Q: Which surface of the target does the binder cover? The target is ThiamineS protein from Methanococcales, and the binder is an 84-residue minibinder.

Target sequence: MDLTIKFFAKCREDFGEGLKISIDLDEVSILKLIEILENDYNLQLKEDFENGKIIVSKDFEIVSSNDVIDKNSEIGIYPPVSGG

Starting binder: MSLKEKVMKELEEFKEKVIKELPYDDKKFQNLMDEIFESLEEMIEKILDDKNLSDKEKEKKVAKMFDSAYELLKKLKEIFKKNQ

Folding the sequences together gives this model.
Amino acid sequence: MDLTIKFFAKCREDFGEGLKISIDLDEVSILKLIEILENDYNLQLKEDFENGKIIVSKDFEIVSSNDVIDKNSEIGIYPPVSGG
Amino acid sequence: MSLKEKVMKELEEFKEKVIKELPYDDKKFQNLMDEIFESLEEMIEKILDDKNLSDKEKEKKVAKMFDSAYELLKKLKEIFKKNQ
């Protein structure tokens, strides 16, 4: 499946506006996607994601780690929004 | 009025709705909101250019996307406000 990743606010400064990736799987969890982005694309997102410091959307709908992406989608990544 | 003109007018109406209903005097949030509006416009262009979708399907996708984006912005505003 093909995903368009978009970064917002501070993440744009850190990682650019976005990237397009292809995953040779029929489905992928949000957690697995974060791991792929960090491991294969050197986007250091996993710690902040695990600590609840980033928000992820699928086609503008907020999603969590166990949610699944099963079709071509746009994924939004929003940088630290909680003080902690 | 063409479908593109109708949908772009709906985008402007959506922006006005968000500014009116989700006001927040914070520069970082206002910048994030503008980035989301930009991404919505880009996705609208992709939807309108999709030759596999009828005009009715395009309208339905756009309407759902606005609903999701509104809830996303509402959630992001709550998080920004909580961190003040």

A: It covers a patch of strands and loops, with Arg12 contributed by a helix. The target offers the aromatic rings of Phe8, Phe60 and Tyr78, the nonpolar Ile55, Ile62 and Val81, and charged groups including Lys6 and Glu74. The binder lays its second and third helices across them. Everything said here about structures and binding comes from computed predictions, not measurements. Each trial compares a substitution in the binder with the reference, meaning the best design so far.

Q: Is the Phe80Gln variant a stronger binder than the starting design?

A: No, it is predicted to be equivalent. Phe80, on helix 3, has no steady contact with the target. Glutamine rests against target Val81, as does binder Phe29 in this variant, but these additions bring no evident advantage.

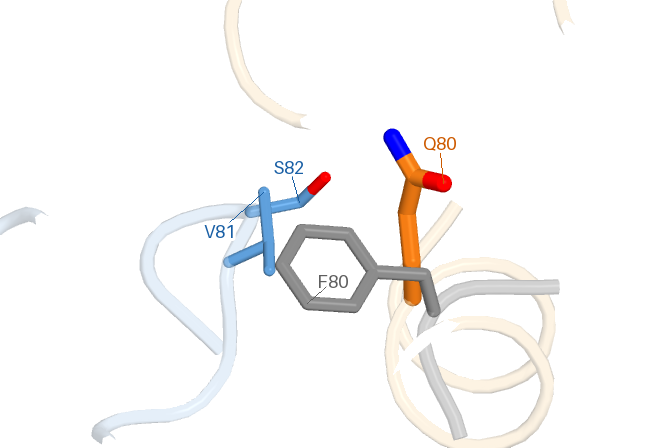
Phe80Gln beside target Val81 and Ser82, with the old side chain gray, the new one orange and target residues blue. In every panel, a dashed line is a polar contact in that particular model; the text goes by what most predictions agree on, which may be fewer bonds.

Q: Is binding to the target enhanced by Glu35Met?

A: No, predicted binding is diminished. Glu35, on helix 2, lies against target Phe8 and Arg12 and hydrogen bonds to the backbone of Ala9. Methionine touches the same residues but loses the hydrogen bond, which probably explains the decline.

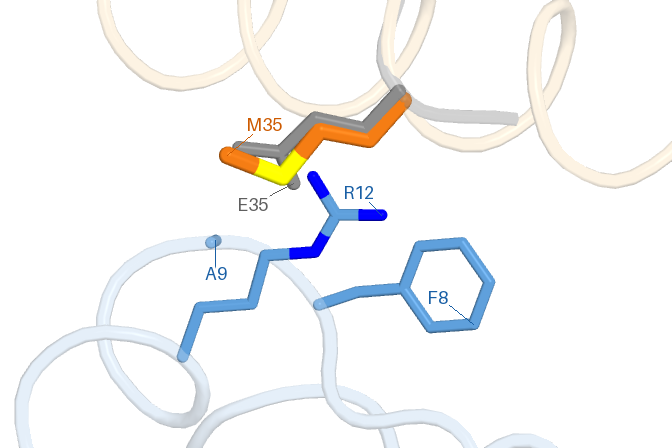
Glu35Met with target Phe8, Ala9 and Arg12.

Q: Can you tell me whether Phe80Met improves or worsens binding?

A: Neither; it looks neutral in the prediction. The flexible methionine reaches target Val81, where phenylalanine has no steady hold. As with glutamine, that contact seems to add little.

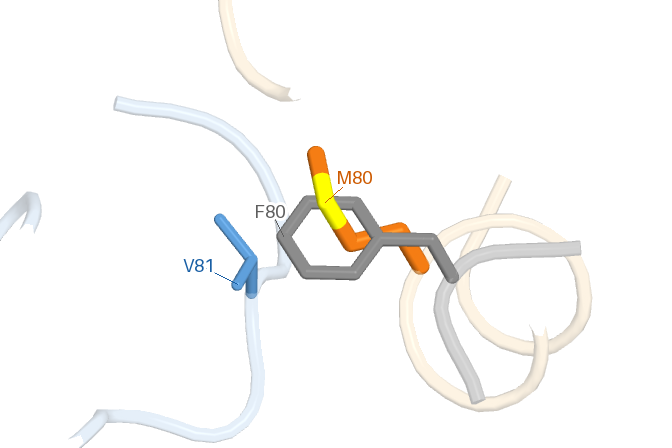
Phe80Met near target Val81.

Q: Rank Ser39Val against the reference: which binds more strongly?

A: Neither; they are modelled as equivalent. Ser39, on helix 2, sits against target Phe8 and Phe60 and hydrogen bonds to Glu74. Valine keeps the ring contacts, gives up the hydrogen bond and touches target Lys6, so gains and losses may cancel.

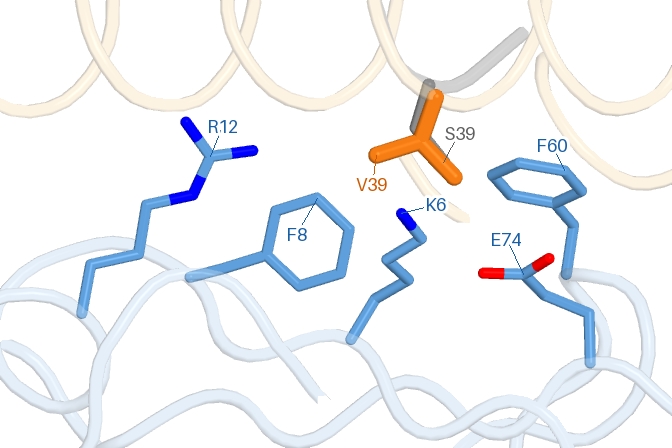
Ser39Val among target Lys6, Phe8, Phe60 and Glu74.

Q: Up, down or flat: how does Ser68Leu affect binding?

A: Down, by prediction. Serine and leucine at this helix 3 position both meet target Phe60 and Glu61, so the contacts do not explain the drop. A bulky nonpolar group may be a poor neighbour for the charged Glu61.

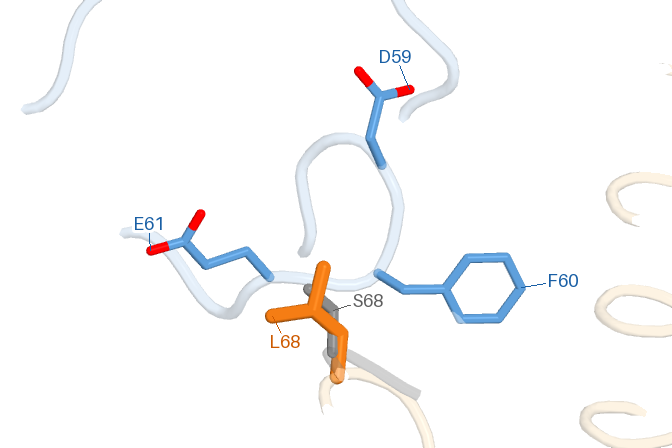
Ser68Leu alongside target Asp59, Phe60 and Glu61.

Q: Is the interaction likely to be reinforced by Leu40Ile?

A: No, it is expected to stay as it is. Both isomers contact target Phe60 from helix 2, and moving the branch point of the side chain appears to matter little.

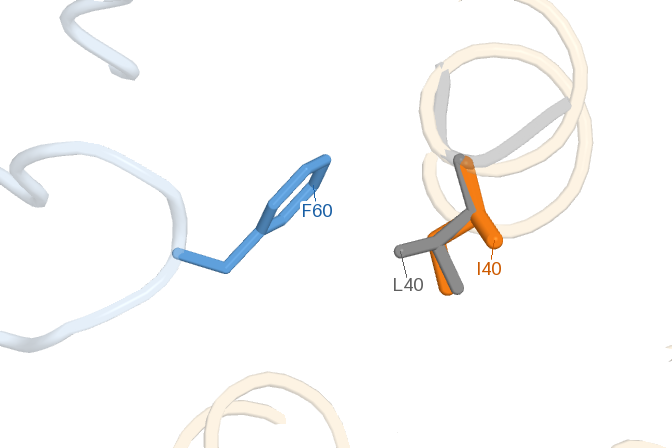
Leu40Ile next to target Phe60.

Q: Does Glu42Val make a stronger binder than the reference?

A: No, the computed binding is equivalent. Glu42, on helix 2, forms a salt bridge with target Lys6, whereas valine only grazes that lysine. This suggests the bridge contributes little. The starting design remains the reference.

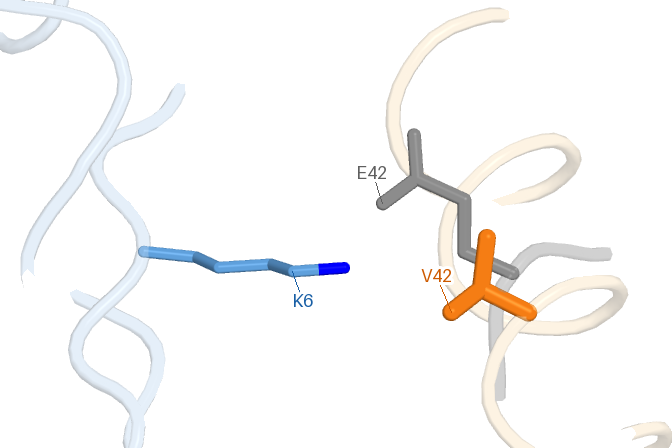
Glu42Val with target Lys6.

Q: Does Ser39Ala enhance binding?

A: Yes, predicted binding is enhanced. Alanine stays against target Phe8 and Phe60 while losing serine's hydrogen bond to Glu74. A methyl group plausibly suits these rings better than a hydroxyl, which is costly to remove from water. Valine is also nonpolar but brings no gain, so small size may matter too. Ser39Ala is carried forward in the new reference.

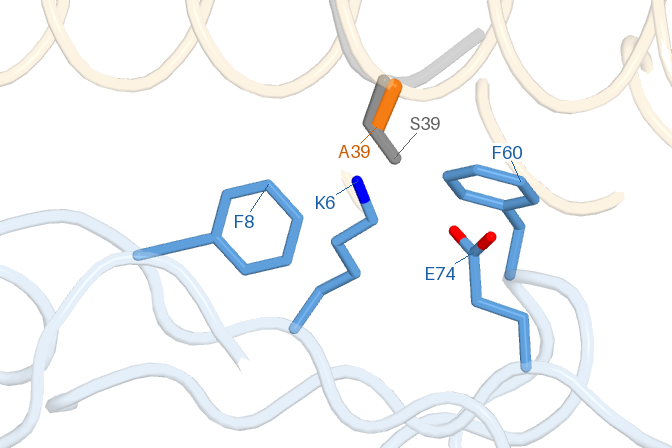
Ser39Ala among target Lys6, Phe8, Phe60 and Glu74.

Q: With Ala39 in place, does Glu35Met improve or worsen binding?

A: It worsens predicted binding again. In this reference, Glu35 has a salt bridge to target Arg12 as well as its hydrogen bond to the Ala9 backbone. Methionine stays in contact but makes neither, and binder Glu38 also loses its bridge to Arg12.

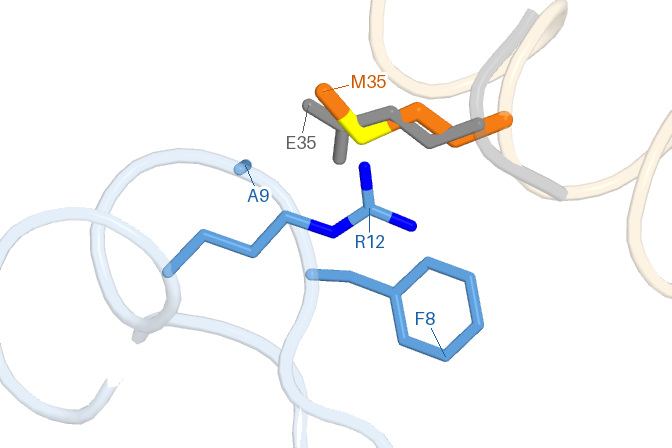
Glu35Met beside target Phe8, Ala9 and Arg12.

Q: Which binds more strongly, Leu72Val or the reference?

A: The reference, by a large predicted margin. Leu72, on helix 3, nestles against target Phe60, Ile62 and Tyr78. The shorter valine no longer reaches Ile62, and binder Ala39 loses contact with target Phe60. Leucine's length seems necessary to fill this hydrophobic patch.

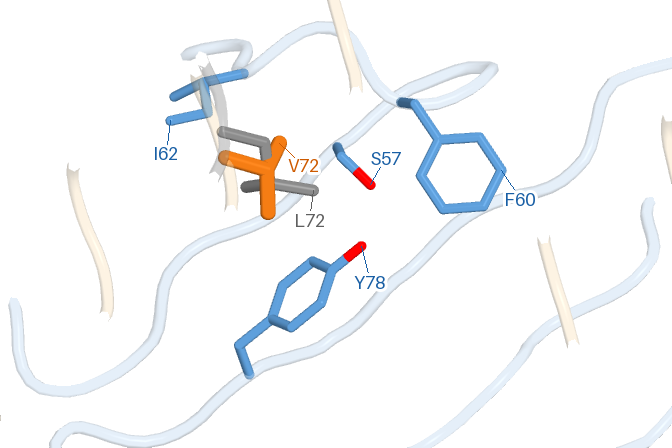
Leu72Val with target Ser57, Phe60, Ile62 and Tyr78.

Q: Does binding go up, go down or stay flat with Leu32Ser?

A: Down sharply in the prediction. Leu32, on helix 2, leans on target Phe8. Serine loses that contact and merely brushes target Ala9, probably because it is too small and polar to cover the ring.

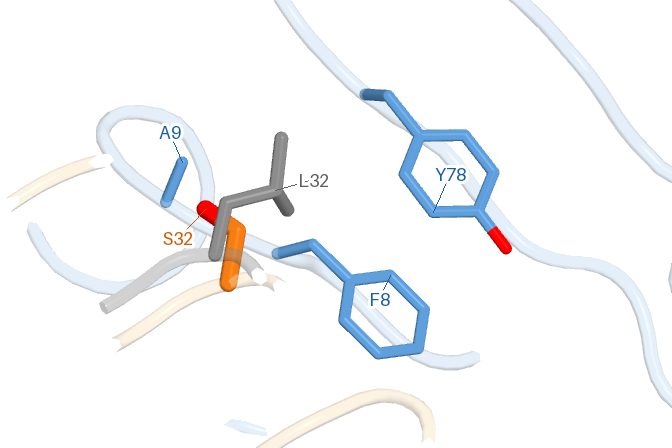
Leu32Ser near target Phe8, Ala9 and Tyr78.

Q: Is Glu35Asp likely to reinforce the interaction?

A: No, it is expected to undermine it. Aspartate keeps the contact with target Phe8 and the salt bridge to Arg12, but the shorter side chain loses the hydrogen bond to Ala9. Binder Glu38 also loses its bridge to Arg12, and binder Ile79 leaves target Pro80. Charge alone is apparently insufficient here.

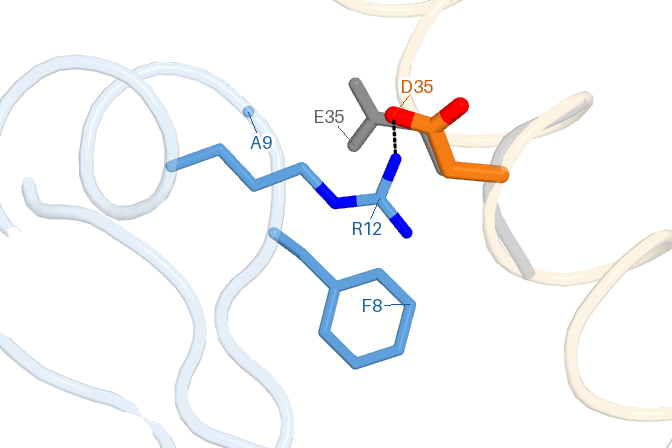
Glu35Asp with target Phe8, Ala9 and Arg12.

Q: Is the Ile79Glu variant a stronger binder than the reference?

A: No, it is modelled as equivalent. Ile79, on helix 3, rests on target Ile55 and Pro80, while glutamate only skims those residues and Val81. Binder Lys75 gains contact with Ile55, which may compensate.

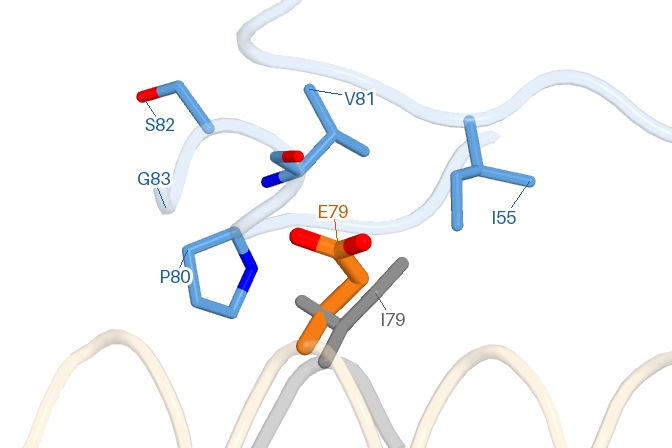
Ile79Glu near target Ile55, Pro80 and Val81.

Q: Is binding enhanced by Glu35Ile?

A: No, predicted binding is greatly diminished. Isoleucine still touches target Phe8 and Arg12, but without the Ala9 hydrogen bond or the salt bridge. Elsewhere in the binder, Glu38 loses its bridge to target Arg12, Ala39 leaves target Phe8, and Ser68 leaves target Phe60. Branching close to the backbone may disturb the fit, compounding the polar losses.

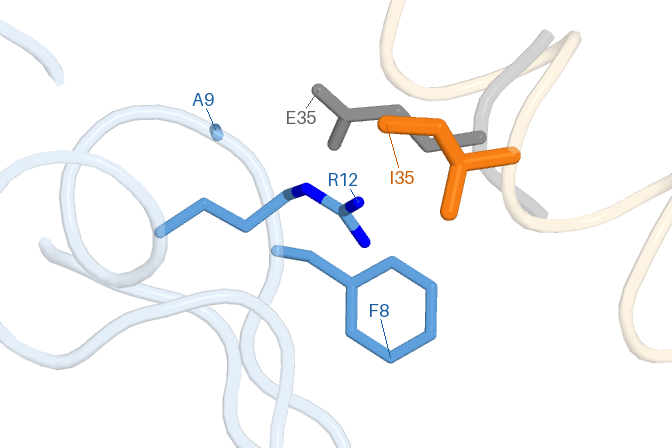
Glu35Ile alongside target Phe8, Ala9 and Arg12.

Q: Does Leu40Ile improve or worsen binding now that the binder has Ala39?

A: Neither; the prediction is again neutral. Isoleucine preserves the contact with target Phe60, and binder Leu76 picks up target Ile55 without evident benefit. Leu40 stays.

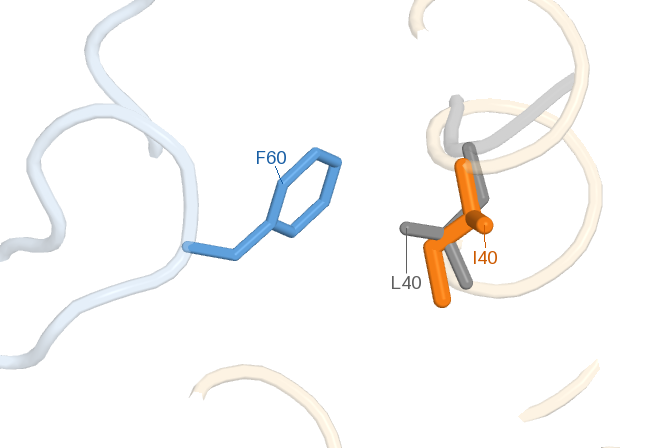
Leu40Ile beside target Phe60.

Q: How does Met43Tyr rank against the reference?

A: The variant is predicted to bind more strongly. Met43, on helix 2, contacts target Phe60 and Glu74. Tyrosine keeps both and also lies against target Asp59, forming a hydrogen bond with it. A ring tipped with a hydroxyl seems well matched to a loop with adjacent aromatic and acidic residues, even though binder Glu38 loses its bridge to target Arg12. Met43Tyr joins Ser39Ala in the reference.

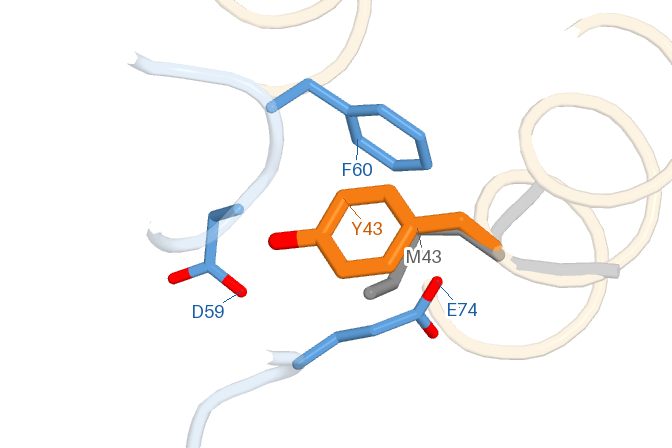
Met43Tyr with target Asp59, Phe60 and Glu74.

Q: Up, down or flat: what does Leu76Phe do to binding?

A: Down, as modelled. Leu76, on helix 3, contacts target Tyr78, and phenylalanine adds Ile55 and Val81. Binder Ile79 shifts from target Pro80 to Val81, which binder Asn83 stops resting against. Binder Leu32 gains target Tyr78, and binder Glu38 regains its salt bridge. The contacts give no clear explanation, though the larger ring may crowd its neighbours.

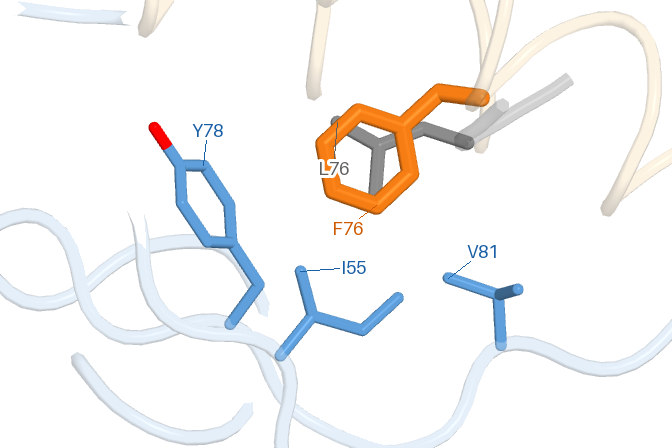
Leu76Phe among target Ile55, Tyr78 and Val81.

Q: Is the interaction likely to be reinforced by Ala69Val?

A: No, it is predicted to be undermined. Ala69, on helix 3, scarcely reaches target Phe60, while valine sits against it. Binder Leu40 then loses Phe60, and binder Ile79 loses target Pro80. Binder Ser68 trades packing for a hydrogen bond with target Glu61, and the Glu38 bridge returns. Extra bulk here may unsettle the fit around Phe60.

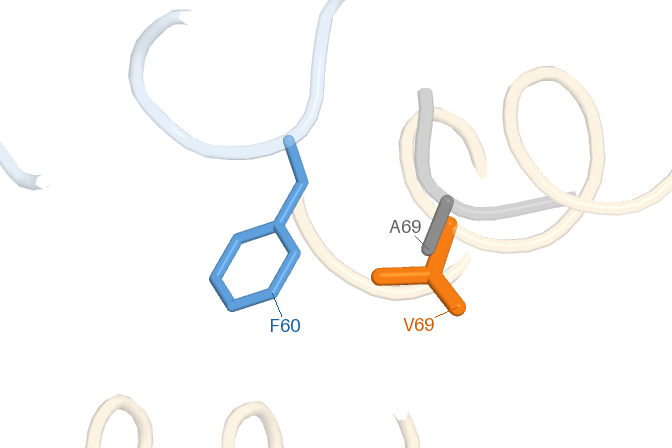
Ala69Val next to target Phe60.

Q: Is the Glu35Gln variant a stronger binder than the reference?

A: No, the two are computed to be equivalent. Glutamine loses the salt bridge but still lies against target Phe8 and Arg12 and hydrogen bonds to the Ala9 backbone. Methionine, aspartate and isoleucine all lose that hydrogen bond and fare worse, suggesting that it matters more than the charge. Glu35 stays.

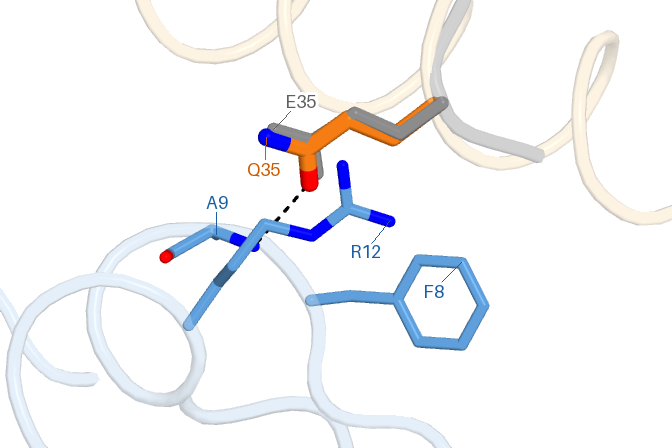
Glu35Gln with target Phe8, Ala9 and Arg12.

Q: Which design is best overall?

A: Ser39Ala+Met43Tyr, which is predicted to bind better than the start and has a confidently modelled interface.

Its sequence: MSLKEKVMKELEEFKEKVIKELPYDDKKFQNLMDEIFEALEEYIEKILDDKNLSDKEKEKKVAKMFDSAYELLKKLKEIFKKNQ

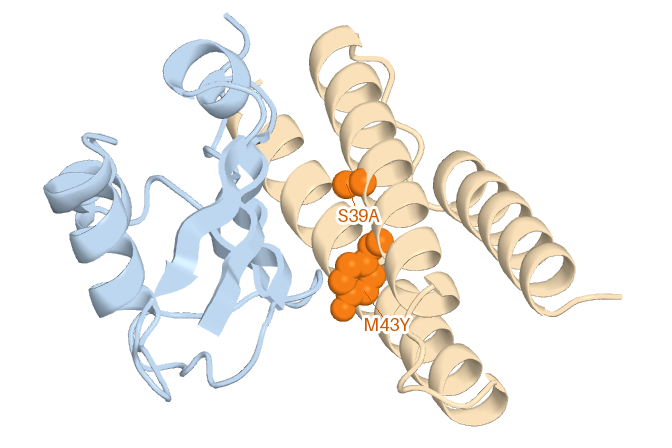
The final complex, with the target pale blue, the binder pale orange and the Ser39Ala+Met43Tyr side chains as orange spheres.

Q: What does this target want from a binder?

A: The predictions favor closely fitted nonpolar cover for its aromatic rings. Binder Leu32 on target Phe8 and binder Leu72 on target Phe60, Ile62 and Tyr78 appear to carry the interface, since the smaller replacements tried cost heavily. Binder Ile36 and Met65 also cover these rings, though no trial tests them.

They also favor a small nonpolar alanine at binder position 39, and a tyrosine at 43 that can meet target Phe60 while hydrogen bonding to Asp59. Position 35 does best with glutamate or glutamine, long and polar enough to bond to the target's Ala9 backbone.

Binder positions 40, 42, 79 and 80 tolerate the substitutions tried, without predicted gain. The changes to avoid are shrinking Leu32 or Leu72, giving up the hydrogen bond at 35, and adding bulk at 68, 69 or 76, where larger side chains weaken predicted binding even when they touch more of the target.